# Swapping side chains on a minibinder for a Pseudomonas protease

The surface covered by this minibinder ran from an exposed β-strand edge and its neighbouring sheet across to a helix carrying both greasy and charged side chains. It belonged to membrane-associated Zn-dependent protease 1 from Pseudomonas, possibly represented here by just one domain.

Target sequence: MKNRWLGAAAVIIVSTCFVGNSSAAPELEVKFHMGLGNGTTQEVGGTLANTGDAPIAQGYLVITPVATQCHPQASVLYQFGLLAPGEEQEFRVPVTERFSSYRLQMGAFDGQGFAVAAKDANQLVLDERISEERENCNSAREVSSK

Starting binder, 77 residues: NPEKFIEVTAEILELHEDEDGNRVSFIANITLPDGETVFISMTAKRSEPDVYSAKFFYDGREYTLYLEGNTIRLLVQ

Modelled complex:
């Protein structure tokens, strides 16, 4: 009688699990904005959105209108409440005085009150322009002083 | 109301094209027919070989902006 080696080849089936990294984070984005500074009435408007995958509990825009020769006027606060993930909202902020340009700042908070990512979708172009705007402002004030 | 173009003139103040040329980010001063000026900061997607477009809402109306070279056209719907 010959020895029977029962080689149990254990077939190790390696299940590849797909691990998705999920980050539940809100993000405020101003998709576009525009200013009407020299009509019968003045305003700044546009669209803001939650481009993240968690709620924004509340947020704000600060608009600083700028008169000729880069004279800043009083800032205007715009506040908004809950933005669900993917939600968009039009904003329109009345401005009392006529303006030639404006500055826009923004912020948002999650349901625990922590600051979250916030951006202007067009920030790269605005940043590329800022040095030229500063130089134009400096030149305009120097000319008017003489 | 039928779709109509608003006649405008534009000064492109700054423009940045994405690496693949499918999007532009720009800022412009737009002069409306009544002489009112609008500053706009917007991103547009290429819709034709030499045309970028973006849809936006303002005061409950939908607009389509078309950018071709240094020319802006606005369509209101």
């Amino acid at each position: 009688m010959k020895n029977r080696w029962l080689g149990a080849a254990a077939v190790i089936i390696v299940s590849t699990c797909f691990v998705g990294n999920s980050s539940a984070a809100p993000e405020l984005e101003v998709k576009f904005h525009m200013g009407l500074g020299n009509g019968t009435t003045q305003e700044v408007g546009g669209t803001l959105a939650n481009t993240g995958d968690a709620p924004i509990a509340q947020g704000y825009l600060v608009i600083t209108p700028v008169a000729t020769q880069c004279h800043p006027q009083a800032s205007v606060l715009y506040q908004f409440g809950l933005l669900a993930p993917g939600e968009e909202q039009e904003f329109r902020v009345p401005v009392t005085e006529r303006f030639s340009s404006y500055r826009l700042q923004m912020g948002a908070f999650d349901g625990q009150g922590f600051a979250v990512a916030a951006k202007d979708a067009n920030q790269l172009v605005l940043d590329e322009r800022i040095s030229e705007e500063r130089e134009n402002c400096n030149s305009a004030r120097e000319v008017s002083s003489k | 109301n039928p779709e109509k173009f608003i006649e405008v003139t534009a000064e492109i103040l700054e423009l940045h094209e994405d690496e693949d040329g499918n999007r532009v980010s720009f800022i412009a001063n737009i002069t409306l027919p009544d002489g009112e000026t609008v500053f706009i900061s917007m991103t547009a997607k290429r819709s034709e070989p030499d045309v970028y477009s973006a849809k936006f809402f303002y005061d409950g109306r939908e607009y389509t902006l078309y950018l071709e070279g240094n020319t802006i056209r606005l369509l209101v719907q």

Every structure and binding effect described here was inferred by computation, not observed in an experiment. Each mutant was built on, and compared with, the best design up to that point, called the incumbent.

## The helix contacts and the central strand

The first mutant combined H16→R and M42→S. Binder H16 had rested on target L124 and hydrogen-bonded to E128, while binder M42 lay against target F32. Predicted binding was sharply reduced. The arginine formed a salt bridge with target E128 and the serine made a backbone hydrogen bond to target N122, but both nonpolar contacts disappeared. The polar gains probably could not cover that loss.

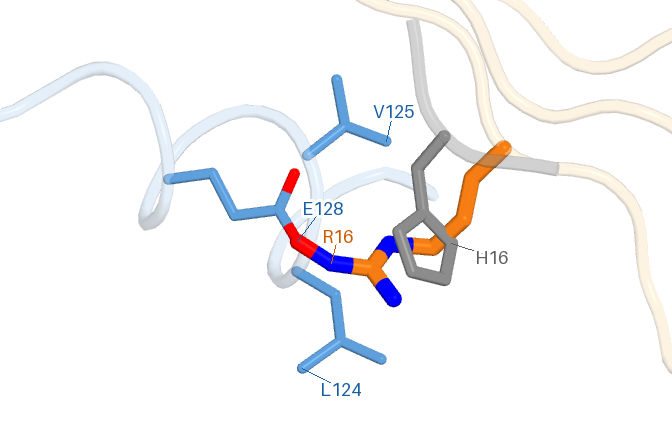
H16→R beside target L124, V125 and E128, with the old side chain gray, the new one orange and the target's residues blue. The close-ups each come from a single predicted structure, whose polar contacts are dashed; the discussion ignores those that don't recur across predictions.

F26→H changed a binder residue that met the target through a backbone hydrogen bond to N122. The mutant could not be placed reliably on the target, and predicted binding was greatly reduced. Since the original contact came from the backbone, the phenyl ring may have mattered for supporting the binder's own fold.

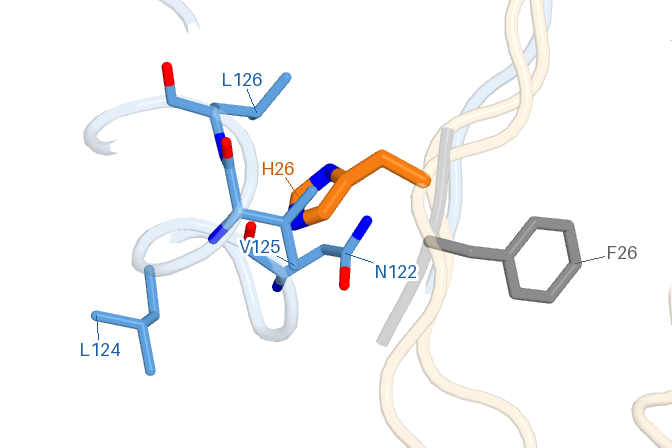
F26→H, laid onto the earlier design's pose, near target N122, L124, V125 and L126.

Next came V38→Y with I40→D. Both original side chains touched target M34, and the valine also reached L36. The pair reduced predicted binding by a wide margin. Tyrosine kept the valine's partners, but aspartate scarcely reached the target, and binder T37 lost its hydrogen bonds to target N38. A charge beside a greasy patch was a plausible culprit, though neither swap was tried alone.

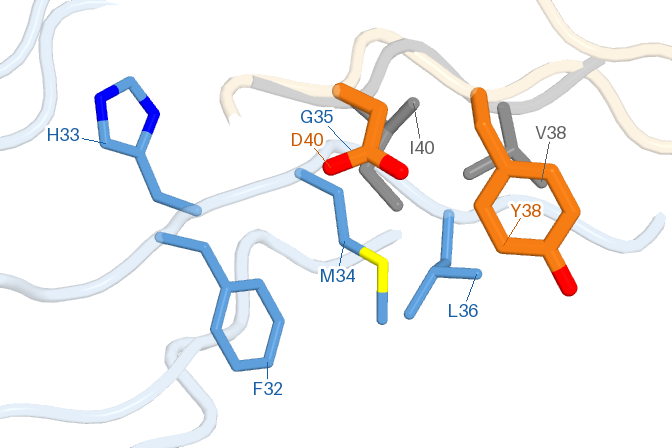
V38→Y and I40→D along target F32, H33, M34, G35 and L36.

## The sheet face and the flanking strands

T43→V was paired with Y58→F. Binder T43 only grazed target A121 and N122, whereas binder Y58 lay on target M34, G45 and R92 and hydrogen-bonded to E43. Predicted binding was reduced. Valine stayed peripheral, and phenylalanine touched only target M34 and E43, without the hydrogen bond. The cost could have come from either swap.

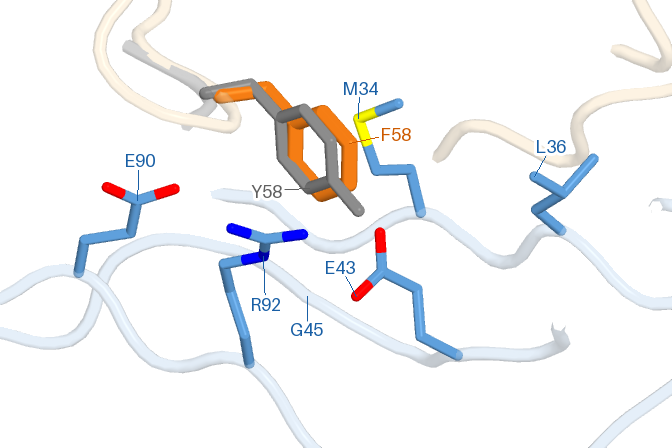
Y58→F among target M34, L36, E43, G45, E90 and R92.

L13→F replaced a binder leucine that leaned on target R129 and hydrogen-bonded to it through the backbone. This single swap reduced predicted binding. The ring still touched the arginine, but the hydrogen bond was gone, suggesting that the extra bulk disturbed the local fit.

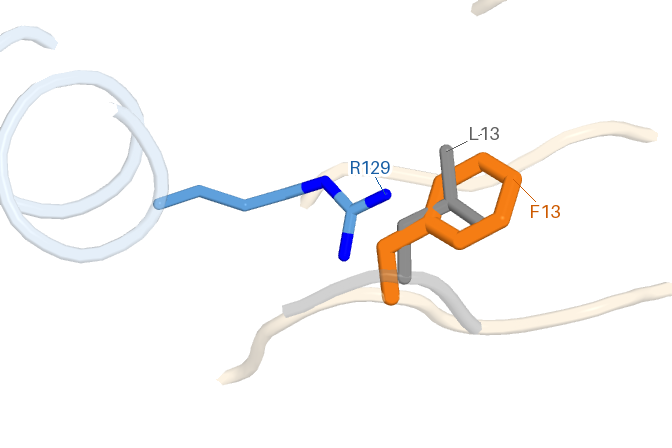
L13→F next to target R129.

Y58→E and D59→K altered the charge of two adjacent binder positions. The tyrosine had covered the sheet around target M34, and the aspartate had a salt bridge to target R92 and a backbone hydrogen bond to E90. A large reduction in predicted binding followed. Glutamate sat near the similarly charged target E43, and lysine made almost no contact with R92. Both charges appeared mismatched to their surroundings.

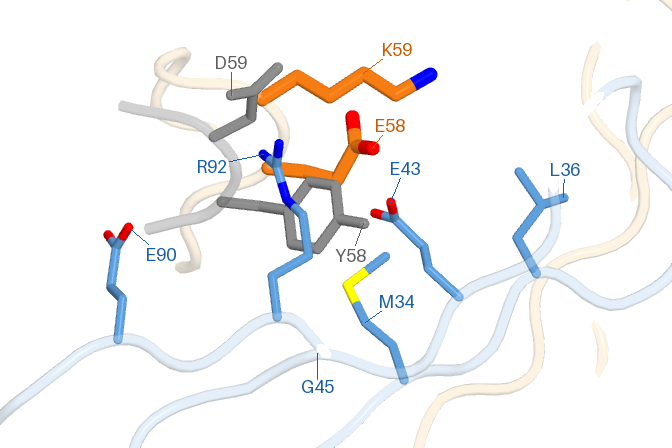
Y58→E and D59→K facing target M34, E43, E90 and R92.

Another mutant carried E14→K and F56→L. Binder E14 touched target V125 and R129 while lying near the acidic E128 and E132, and binder F56 contacted target F32. Predicted binding came out reduced. Lysine removed the like-charge pairing but retained only target V125, and leucine still met F32. Thinner packing at either site might have been responsible.

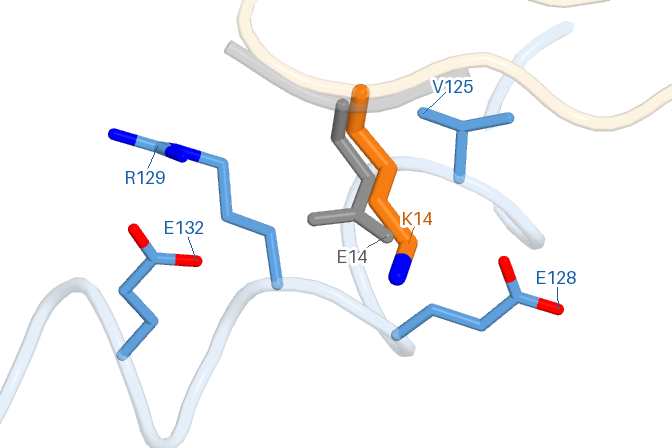
E14→K near target V125, E128, R129 and E132.

F26→W enlarged the binder residue whose backbone bonded to target N122. Predicted binding was heavily reduced. That bond survived, yet binder E36 and T37 lost their hold on the target loop at N38 and G39. With histidine also poorly tolerated, the position seemed to need phenylalanine's particular shape.

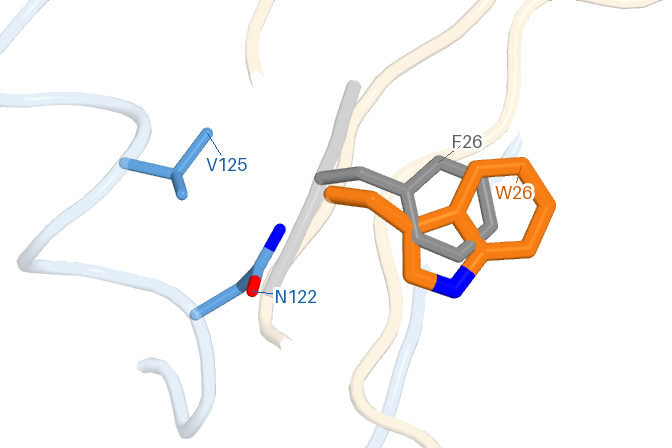
F26→W near target N122 and V125.

L13→D and D59→W changed the binder's partners for two target arginines, R129 and R92 respectively. Together they left predicted binding much reduced. The new aspartate formed a salt bridge with target R129 but gave up the leucine's packing and backbone bond. Tryptophan spread over target E43, F91 and R92 at the expense of the original salt bridge. The new contacts apparently were worth less than the old.

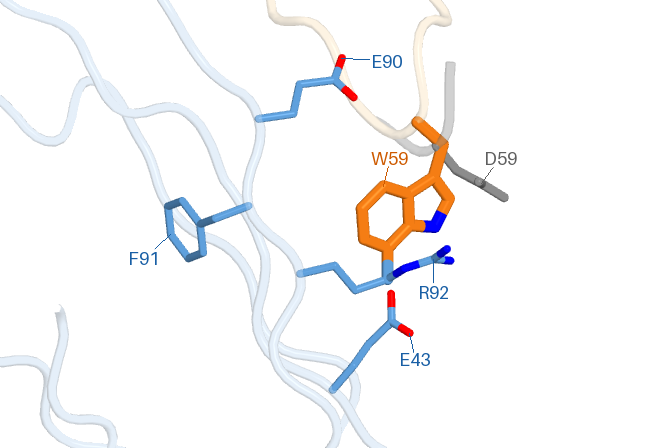
D59→W beside target E43, E90, F91 and R92.

## Along the paired strands and their rim

F39→R changed a binder residue that paired backbone to backbone with target G35 and laid its ring on target Y102. Predicted binding improved, and this mutant became the incumbent. Arginine preserved the strand pairing, touched target S101 and formed a salt bridge with E133, despite the nearby positive R129. Its long reach to that glutamate was the likely benefit.

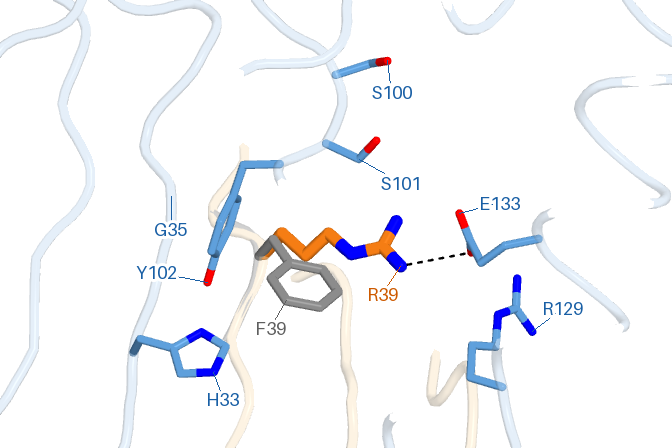
F39→R among target G35, S101, Y102, R129 and E133.

With R39 in place, V38→P was combined with Y58→F. Both original residues touched target M34 and L36, and the tyrosine also engaged E43 and R92. Against the new incumbent, predicted binding was reduced. The M34 and L36 contacts remained, but those to E43 and R92 went, as did binder T37's bonds to target N38. Proline often distorts a strand, which may have contributed.

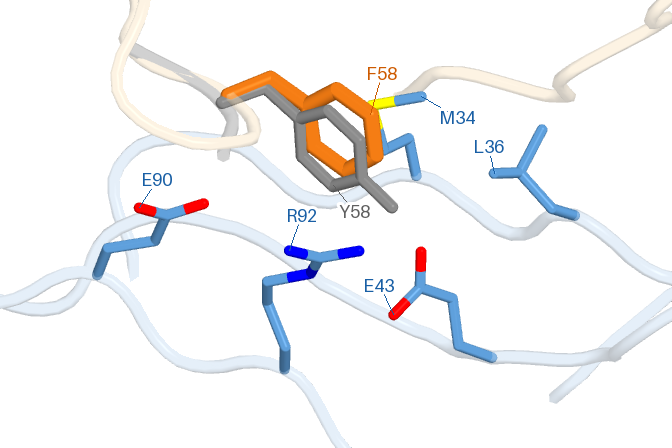
Y58→F near target M34, L36, E43, E90 and R92.

M42→T shortened the binder side chain resting on target F32. The reduction in predicted binding was large. Threonine hardly reached the ring, echoing the earlier serine and suggesting that this spot needed a long nonpolar side chain.

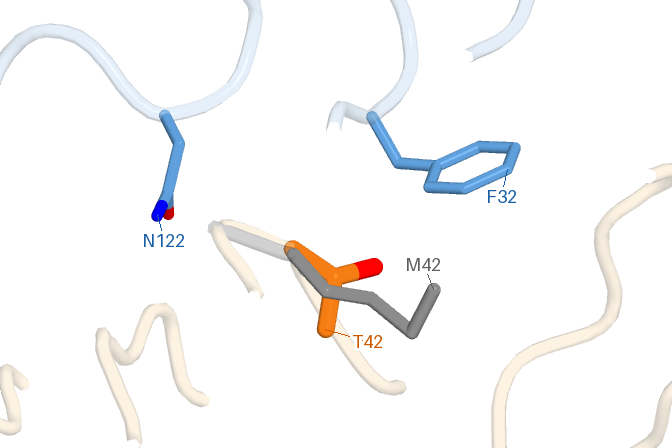
M42→T beside target F32 and N122.

## Charged and exposed positions at the margins

E14→Q neutralised a binder residue lying against target V125, R129 and the like-charged E128. Predicted binding was essentially unchanged, so the incumbent stayed. Glutamine kept the same partners, implying that the repulsion had cost little.

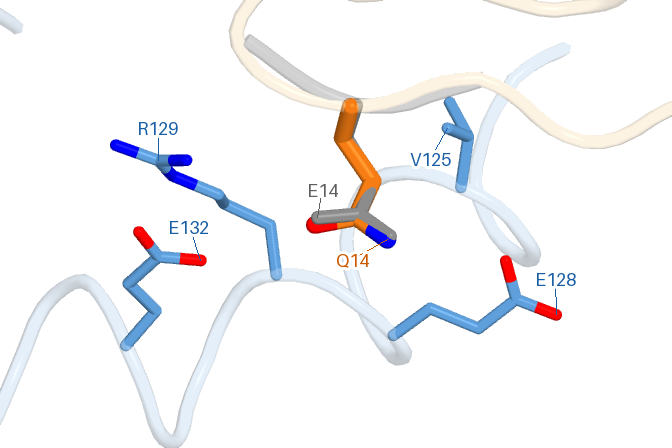
E14→Q near target V125, E128, R129 and E132.

L13→Q came with D59→L, replacing the binder leucine on target R129 and the aspartate bridged to target R92. Predicted binding was strongly reduced. Both newcomers still touched their arginines, but the backbone bond to R129 and the salt bridge to R92 were lost. Either loss, or both, could have explained the drop.

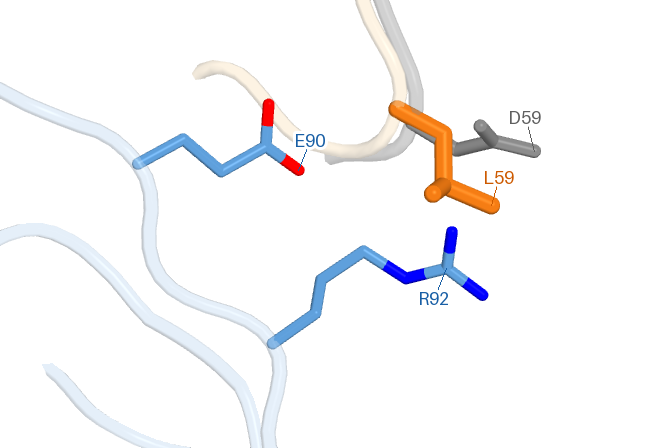
D59→L next to target E90 and R92.

E14→Q was then joined by F57→K. Binder E14 lay on target V125, E128 and R129, while binder F57 only skimmed target F32, T47 and E90. This pair improved predicted binding and took over as incumbent. Glutamine kept its partners, lysine remained marginal, and binder S41 gained contact with target N122. Because E14→Q alone had been neutral, the gain pointed to F57→K or the combination, though the contacts offered no clear reason.

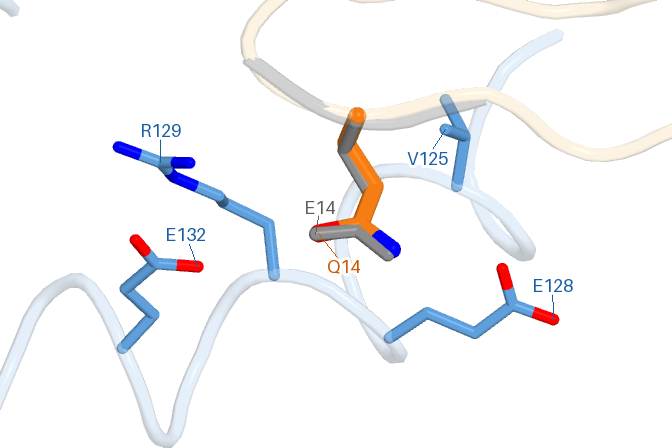
E14→Q with target V125, E128, R129 and E132.

T31→I altered a binder position without any consistent target contact. It left predicted binding about unchanged and was not kept. Isoleucine also stayed clear of the target, which probably explained the indifference.

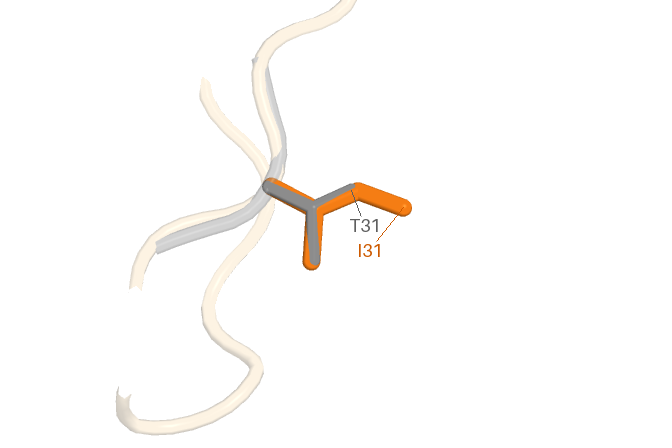
T31→I, with no target residue close enough to draw.

L13→I and Y58→F changed the binder leucine on target R129 and the tyrosine that covered target M34, L36, G45 and R92 and bonded to E43. Predicted binding held roughly level, and the incumbent remained. Isoleucine preserved both the packing and the backbone bond to R129. Phenylalanine kept most of the tyrosine's contacts without its hydrogen bond, so the hydroxyl looked dispensable in this setting.

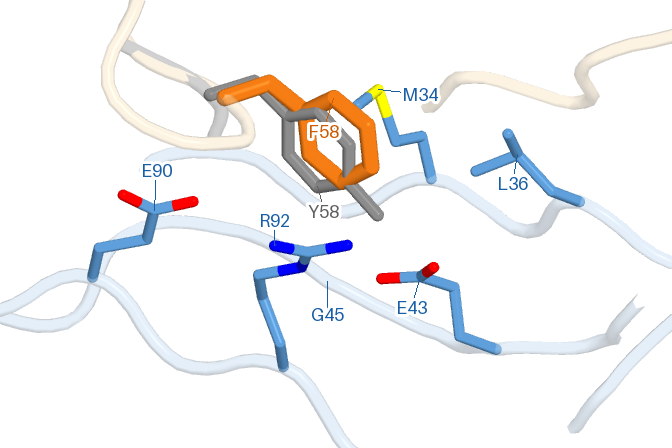
Y58→F against target M34, L36, E43 and R92.

## The interface as a whole

The best design carried E14→Q, F39→R and F57→K. Its modelled interface was confident, and its predicted binding was improved over the start.

Final binder: NPEKFIEVTAEILQLHEDEDGNRVSFIANITLPDGETVRISMTAKRSEPDVYSAKFKYDGREYTLYLEGNTIRLLVQ

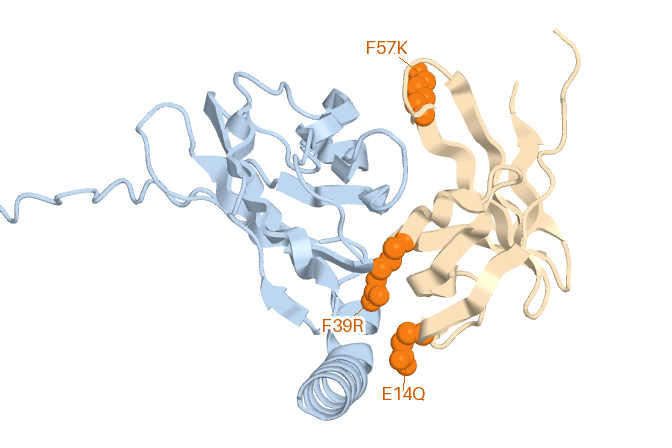
The final complex, with the target pale blue, the binder pale orange and the side chains that differ from the start as orange spheres.

The predictions favored a binder strand paired with target H33 and G35 through positions 41 and 39, with arginine at 39 reaching target E133. They favored nonpolar cover for target F32, M34 and L36, supplied by binder V38, I40, M42, F56 and an aromatic ring at 58. Binder D59 suited target R92. Along the target helix, the preferred binder residues were leucine or isoleucine at 13, histidine at 16, and glutamine or glutamate at 14. Lysine at 57, alongside Q14, was favored for reasons that remained unclear.

The clearest things to avoid were replacing binder F26, shortening M42 to threonine and putting a bulky ring at 13. Paired swaps also argued, less directly, against acids at binder positions 13, 40 or 58, proline at 38, and giving up the negative charge at 59.